The binder covers a mostly helical surface, mixing hydrophobic and charged side chains, on a nucleotidyltransferase domain-containing protein from unclassified Elusimicrobiota.

Target sequence: MNDSEKLKEQTGIIIKTVLKYYPDVQAVYLFGSHGSADERPDSDIDIAVLFSPPSAGRIGALSMSDLKFELEEALGRKADVVNLRLMNTIFQKEIIEADERIYCADEYRADEFEMLTISKYQRLNEERRGIIDSVLAGGNFYNL

Starting minibinder, 63 residues: QSKLFLKIFKVLGRFKNKELSYYLMFQFYKEYRERKKKGEDFRKFMKEKLEEFEKLKEEEEKQ

Co-folded model of the target and the binder:
Amino acid sequence: MNDSEKLKEQTGIIIKTVLKYYPDVQAVYLFGSHGSADERPDSDIDIAVLFSPPSAGRIGALSMSDLKFELEEALGRKADVVNLRLMNTIFQKEIIEADERIYCADEYRADEFEMLTISKYQRLNEERRGIIDSVLAGGNFYNL
Amino acid sequence: QSKLFLKIFKVLGRFKNKELSYYLMFQFYKEYRERKKKGEDFRKFMKEKLEEFEKLKEEEEKQ
């Protein structure tokens, strides 16, 4: 089985297992170094799960979930499973940039989440730049 | 993501009409996703959209 076929098999297992525990999931993403030239067969697999806003709040952290443990058993690899809506904007933006949305129940809602994350990231980025520019324009770095 | 991509979100984020801003951002993002799936060169697309949105922003300022 080549690396492409192995990835498809693992992806199928991930999607099936996520749907078993959370049939209302909106999307599933892979992130991190999976599929890179440096990925080892035994490396951790990083999975982000997108829920609706109310469900994300009810479910909370996935680090000690039955989902995480079943995934690890089924894949034979350690898995980091995160509740994507609960992550900070910079982390969310990095996951979106990886462009590895392996499952999507409703493209409208997943695209809405991604668009809003990018919008928030842009505002955060602009605010940080405004602070730096103000310091430089003021001519006194130590008065922050 | 490119400087053009973030600049488009910057222009749209400056709209006074926040409902229009949301609509334009979402429509732009959906079209961007479709073109990316097809493997098309979307740099020309983004340049055209930036010009379009800057023009719409100027029209908003005249109101």

Nothing here is measured at the bench: all structures and outcomes are computed. Each mutant is built on and compared with the template, the best design so far. Substitutions always refer to the binder.

## Mutant 1

If p.Lys30Arg were the only difference from the template, would binding remain the same?

Result: No, predicted binding increases. In binder helix 2, Lys30 only grazes target Asp111. Arginine forms a salt bridge with it and rests against target Tyr108, plausibly helped by its broad, flat charged group. This mutant becomes the template.

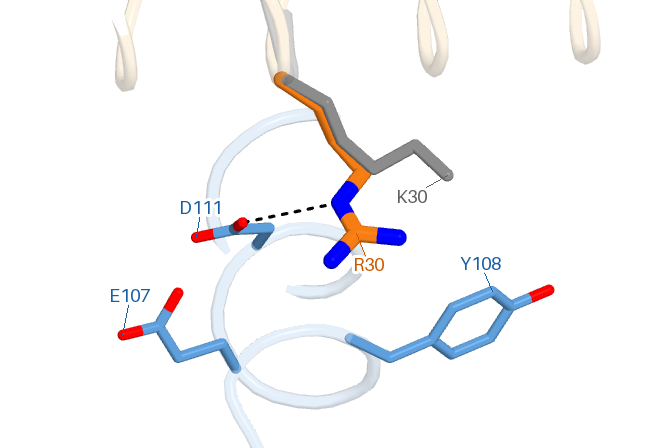
p.Lys30Arg, with the old side chain gray, the new one orange, and target Glu107, Tyr108 and Asp111 blue. Here and below, any dashes link polar atoms that lie close in one sampled model; a bond that most other predictions lack is treated as absent in the text.

## Mutant 2

Compared with the template, does the version with p.Leu6Ile and p.Arg30His bind better?

Result: No, predicted binding declines sharply. In binder helix 1, Leu6 lies against target Tyr121, whereas isoleucine just brushes target Gln122. His30 still meets target Tyr108 but trades the Asp111 salt bridge for a hydrogen bond. Either loss could matter.

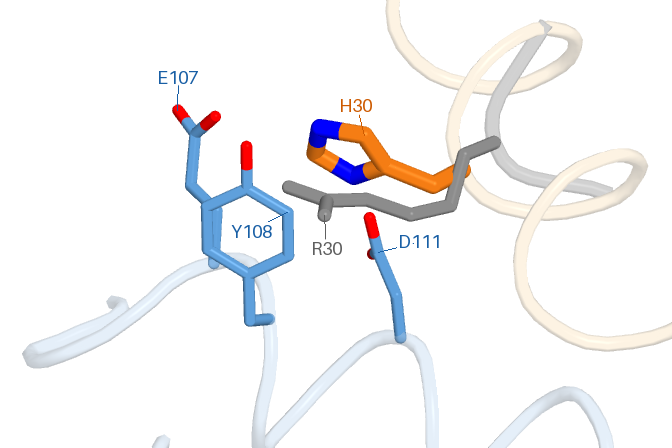
p.Arg30His beside target Glu107, Tyr108 and Asp111.

## Mutant 3

Would p.Phe26Gln with p.Lys37Tyr hurt the binder's grip?

Result: Yes, the modelled grip is far weaker. In the template's helix 2, Phe26 nestles among target Tyr108, Asp111, Glu112 and Met115, while Lys37 pairs with target Glu107. The substitutions remove a hydrophobic ring and a charge, but the mutant cannot be placed reliably, so its contacts are unknown.

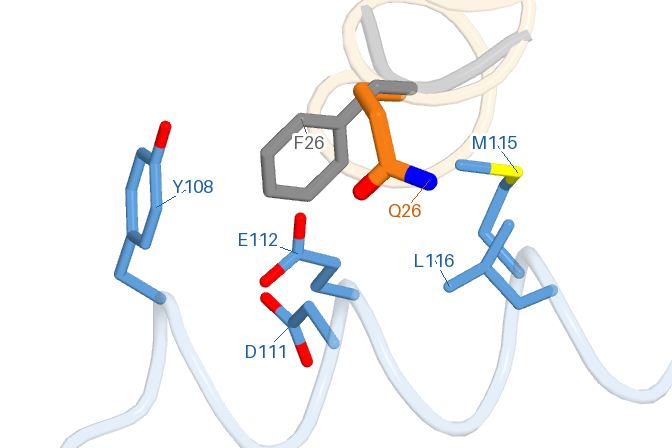
p.Phe26Gln overlaid on the template's pose, near target Tyr108, Glu112 and Met115.

## Mutant 4

Does p.Phe26His compromise recognition of the target?

Result: Yes, predicted recognition is severely compromised. No dependable binding arrangement emerges. Histidine keeps a ring but is more polar, suggesting that the space between target Tyr108 and Met115 prefers a hydrophobic occupant.

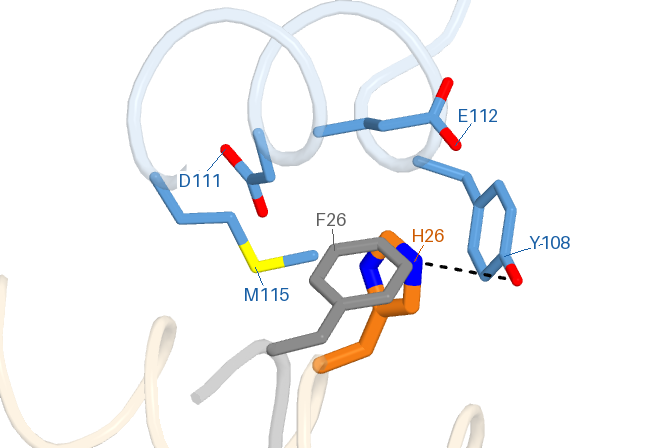
p.Phe26His among target Tyr108, Asp111, Glu112 and Met115.

## Mutant 5

If p.Lys10Trp and p.Phe26Leu were the only changes, would binding stay the same?

Result: No, it is predicted to increase. In binder helix 1, Trp10 keeps lysine's packing against target Gln122 and Glu126 and adds a hydrogen bond to Glu126. Leu26 loses target Asp111 but retains Tyr108, Glu112 and Met115, consistent with hydrophobicity mattering more than a ring here. Neither substitution can be credited alone, and both enter the template.

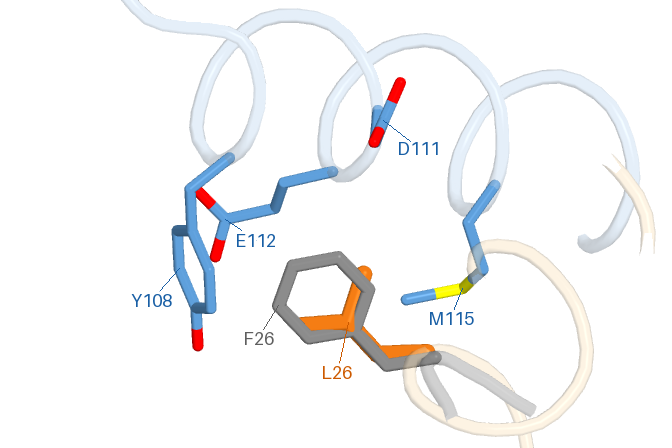
p.Phe26Leu among target Tyr108, Asp111, Glu112 and Met115.

## Mutant 6

Does the version with p.Gln1Ser and p.Arg33Met improve on the template's binding?

Result: No, computed binding drops steeply. Arg33, in binder helix 2, forms salt bridges with target Asp99, Asp111 and Glu114, despite the like charge of nearby Arg101. Neutral methionine scarcely reaches Asp99. At the binder's tip, Gln1 has no lasting contact, and serine only skims target Lys93 and Glu97. The lost bridges are a likely cause, though not an isolated one.

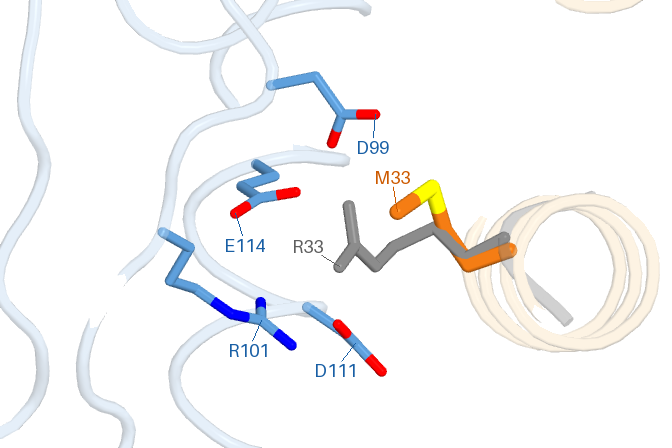
p.Arg33Met near target Asp99, Arg101, Asp111 and Glu114.

## Mutant 7

Would p.Phe9Ile with p.Tyr22Asp loosen the binder's hold?

Result: Yes, the expected hold is much weaker. In the template, Phe9 of helix 1 sits against target Met115, Ile118, Ser119 and Gln122. Tyr22 of helix 2 hydrogen-bonds to target Glu112 and covers Met115 and Leu116. The mutant's placement is uncertain, but isoleucine may fill too little space, and aspartate may repel Glu112.

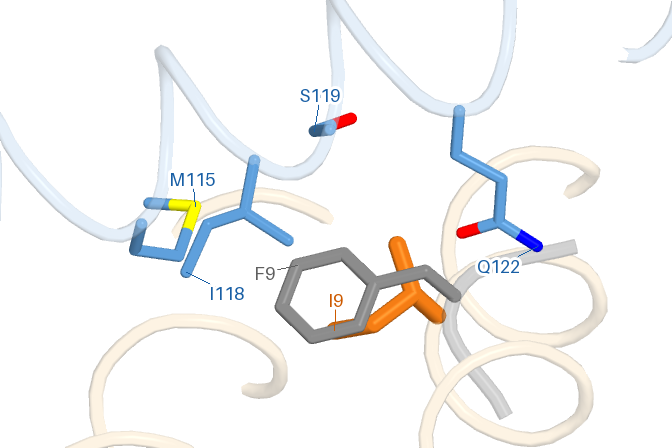
p.Phe9Ile beside target Met115, Ile118, Ser119 and Gln122.

## Mutant 8

Does p.Tyr29Thr impair recognition of the target?

Result: Yes, modelled recognition is impaired. Tyr29, in binder helix 2, spans target Asp111, Glu114, Met115 and Ile118 and hydrogen-bonds to Glu114. Threonine keeps only Met115. It also has a hydroxyl, but probably lacks the reach to use it here.

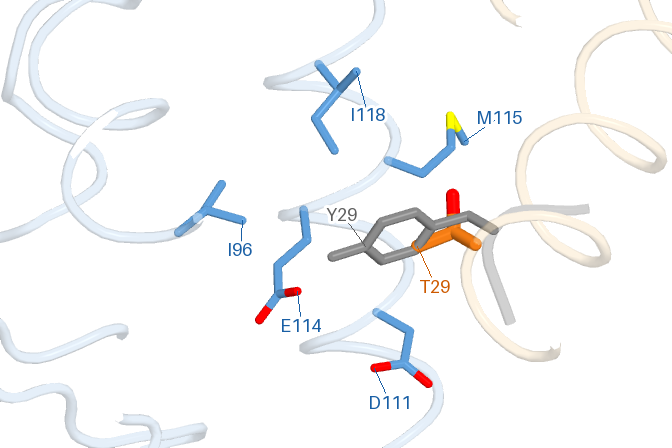
p.Tyr29Thr facing target Asp111, Glu114, Met115 and Ile118.

## Mutant 9

With p.Arg30Glu as the sole difference, would binding be unchanged?

Result: No, predicted binding decreases greatly. The model finds no trustworthy placement. Reversing the charge presumably turns the salt bridge with target Asp111 into repulsion.

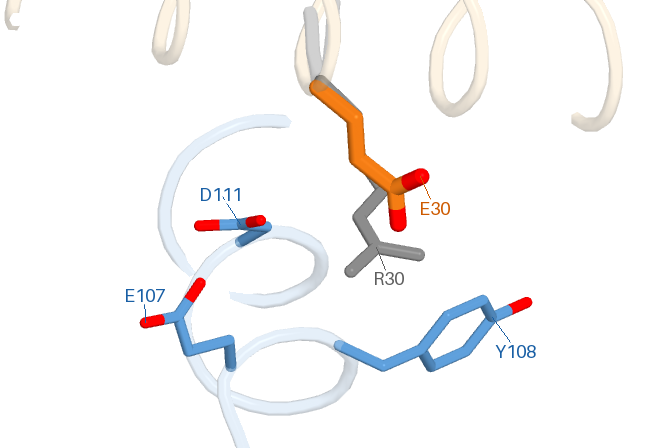
p.Arg30Glu overlaid on the template's pose, near target Glu107, Tyr108 and Asp111.

## Mutant 10

Next to the template, does the p.Phe9Val version show improved binding?

Result: No, computed binding is far poorer. Of phenylalanine's partners, valine retains only target Ser119. The binder shifts, with Trp10 losing its packing against target Gln122 and Glu126, and Tyr22 leaving target Leu116. The large ring appears to help seat these other side chains.

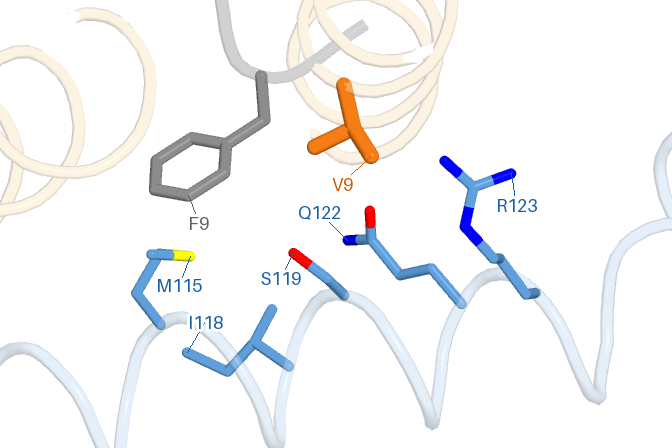
p.Phe9Val beside target Met115, Ile118, Ser119 and Gln122.

## Mutant 11

Would p.Phe9Leu hurt the binder's grip?

Result: Yes, the predicted grip weakens greatly. Leucine packs only against target Ile118, and a new backbone hydrogen bond between binder Leu6 and target Gln122 does not compensate. Hydrophobicity alone seems insufficient without phenylalanine's size and shape.

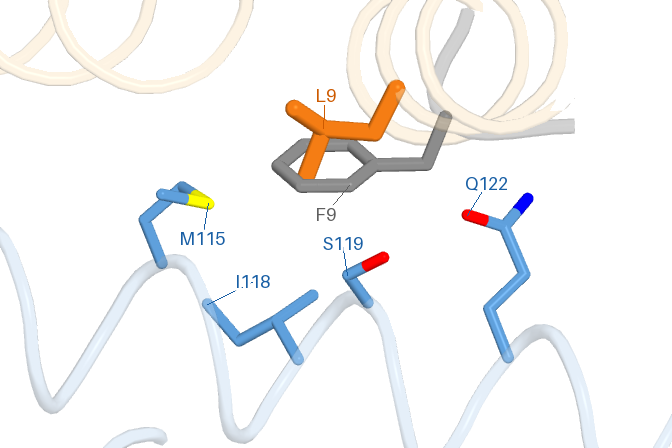
p.Phe9Leu beside target Met115, Ile118, Ser119 and Gln122.

## Mutant 12

Do p.Gln1Arg and p.Arg33Met together compromise recognition?

Result: Yes, expected recognition suffers badly. The complex is too uncertain for its contacts to be read. As in mutant 6, methionine cannot supply Arg33's salt bridges to the target, which strengthens suspicion of this shared substitution without isolating it.

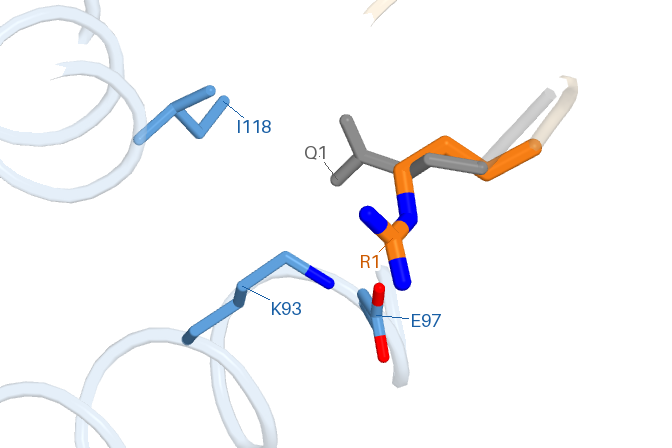
p.Gln1Arg overlaid on the template's pose, near target Lys93, Glu97 and Ile118.

## Mutant 13

If only p.Leu6Ala and p.Tyr29Ser were introduced, would binding remain the same?

Result: No, it is predicted to fall sharply. In this template, Leu6 lightly touches target Ile118, Gln122 and Asn125, while Tyr29 packs broadly. Shortening both leaves no reliable bound arrangement. Losing the tyrosine probably contributes, as mutant 8 suggests.

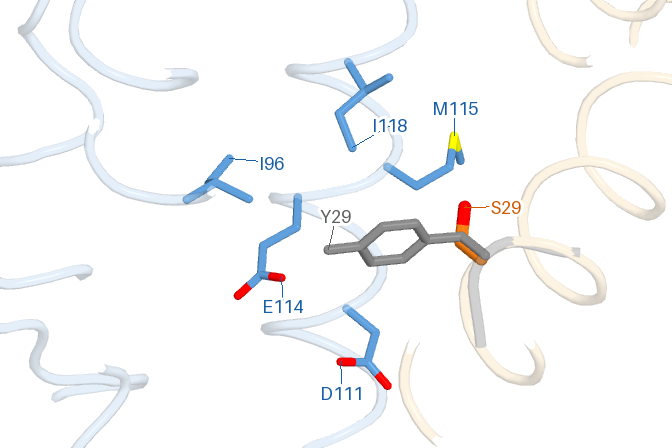
p.Tyr29Ser overlaid on the template's pose, near target Asp111, Glu114, Met115 and Ile118.

## Mutant 14

Does the p.Lys37Arg version bind better than the template?

Result: No, predicted binding is on a par. Lys37 forms a salt bridge with target Glu107 but also lies near the target's positive Arg101. Arginine makes no persistent contact, so the lost attraction and repulsion may roughly cancel. The template keeps lysine.

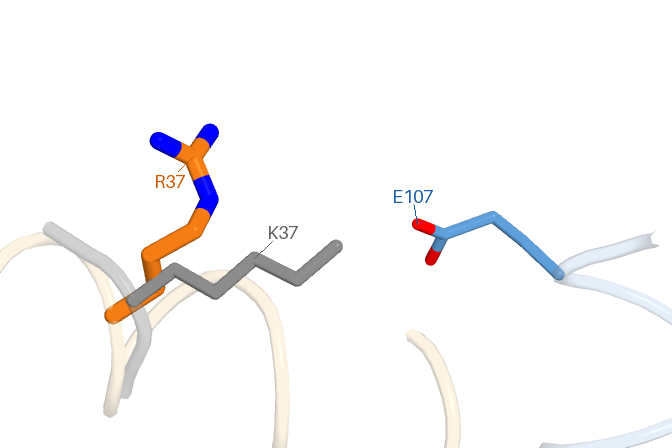
p.Lys37Arg with target Glu107.

## Mutant 15

Would p.Gln1Asn with p.Arg30Gly weaken the binder's hold?

Result: Yes, the computed hold is far weaker. Neither glutamine nor asparagine engages the target steadily. Glycine gives up arginine's salt bridge to target Asp111 and its packing against Tyr108, and may also destabilize the binder's helix. Elsewhere, binder Trp10 loses its packing with target Gln122.

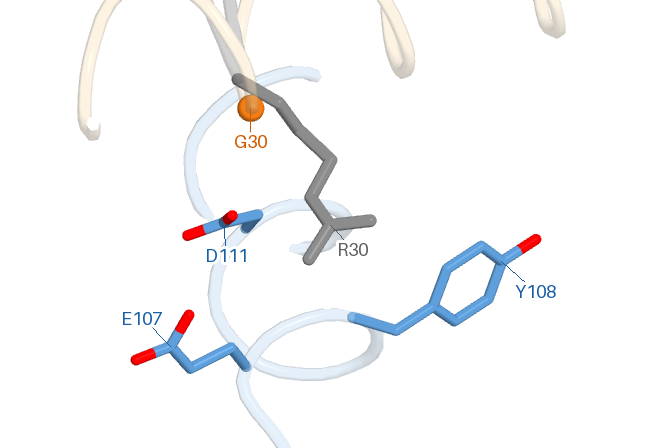
p.Arg30Gly beside target Glu107, Tyr108 and Asp111.

## Mutant 16

Do p.Gln1Phe and p.Arg14Asn compromise recognition of the target?

Result: No, predicted recognition improves. Unlike glutamine, Phe1 settles against target Lys93, Glu97 and Ile118, with a backbone hydrogen bond to Glu97. In binder helix 1, Asn14 gives up arginine's faint contact with target Glu126. The new packing is a plausible explanation, but the substitutions are not tested separately. Both are kept.

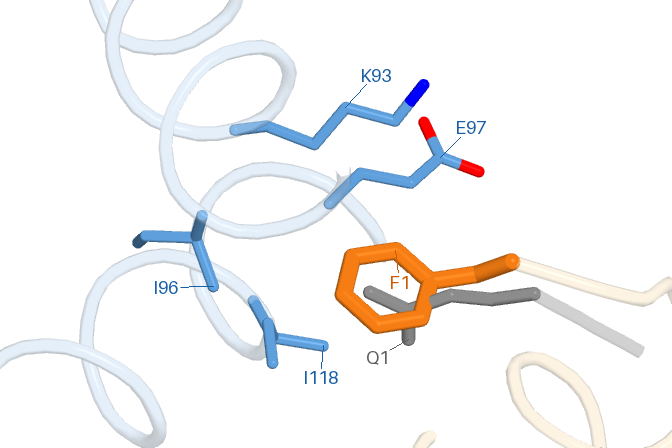
p.Gln1Phe among target Lys93, Ile96, Glu97 and Ile118.

## What the target wants

Mutant 16 is the best design overall, with far better predicted binding than the start. It carries p.Gln1Phe, p.Lys10Trp, p.Arg14Asn, p.Phe26Leu and p.Lys30Arg.

Final sequence: FSKLFLKIFWVLGNFKNKELSYYLMLQFYREYRERKKKGEDFRKFMKEKLEEFEKLKEEEEKQ

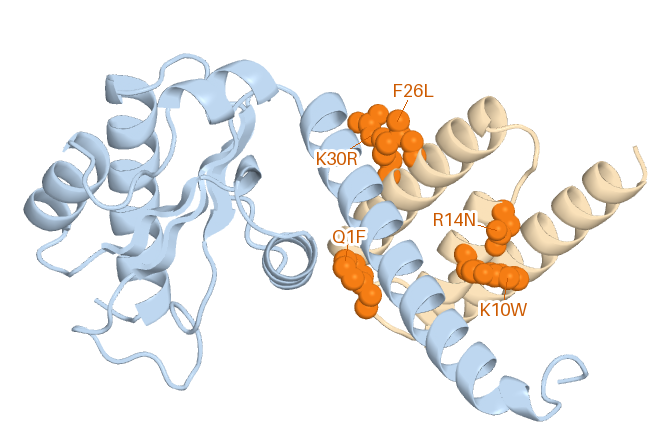
The final complex, with the target pale blue, the binder pale orange, and side chains that differ from the start as orange spheres.

The predictions favor a hydrophobic core around target Met115 and Ile118, with phenylalanine at binder position 9, tyrosine at 29 and a nonpolar side chain at 26, flanked by binder Tyr22 and Met25. Beside this core, they favor arginines at binder positions 30 and 33, facing the target's acidic patch of Asp99, Asp111 and Glu114. Aromatic residues at binder positions 1 and 10 appear useful, although each arrives with another substitution.

They argue against smaller side chains at binder positions 9 and 29, polar ones at 26, and removing the positive charge at 30 or, probably, 33.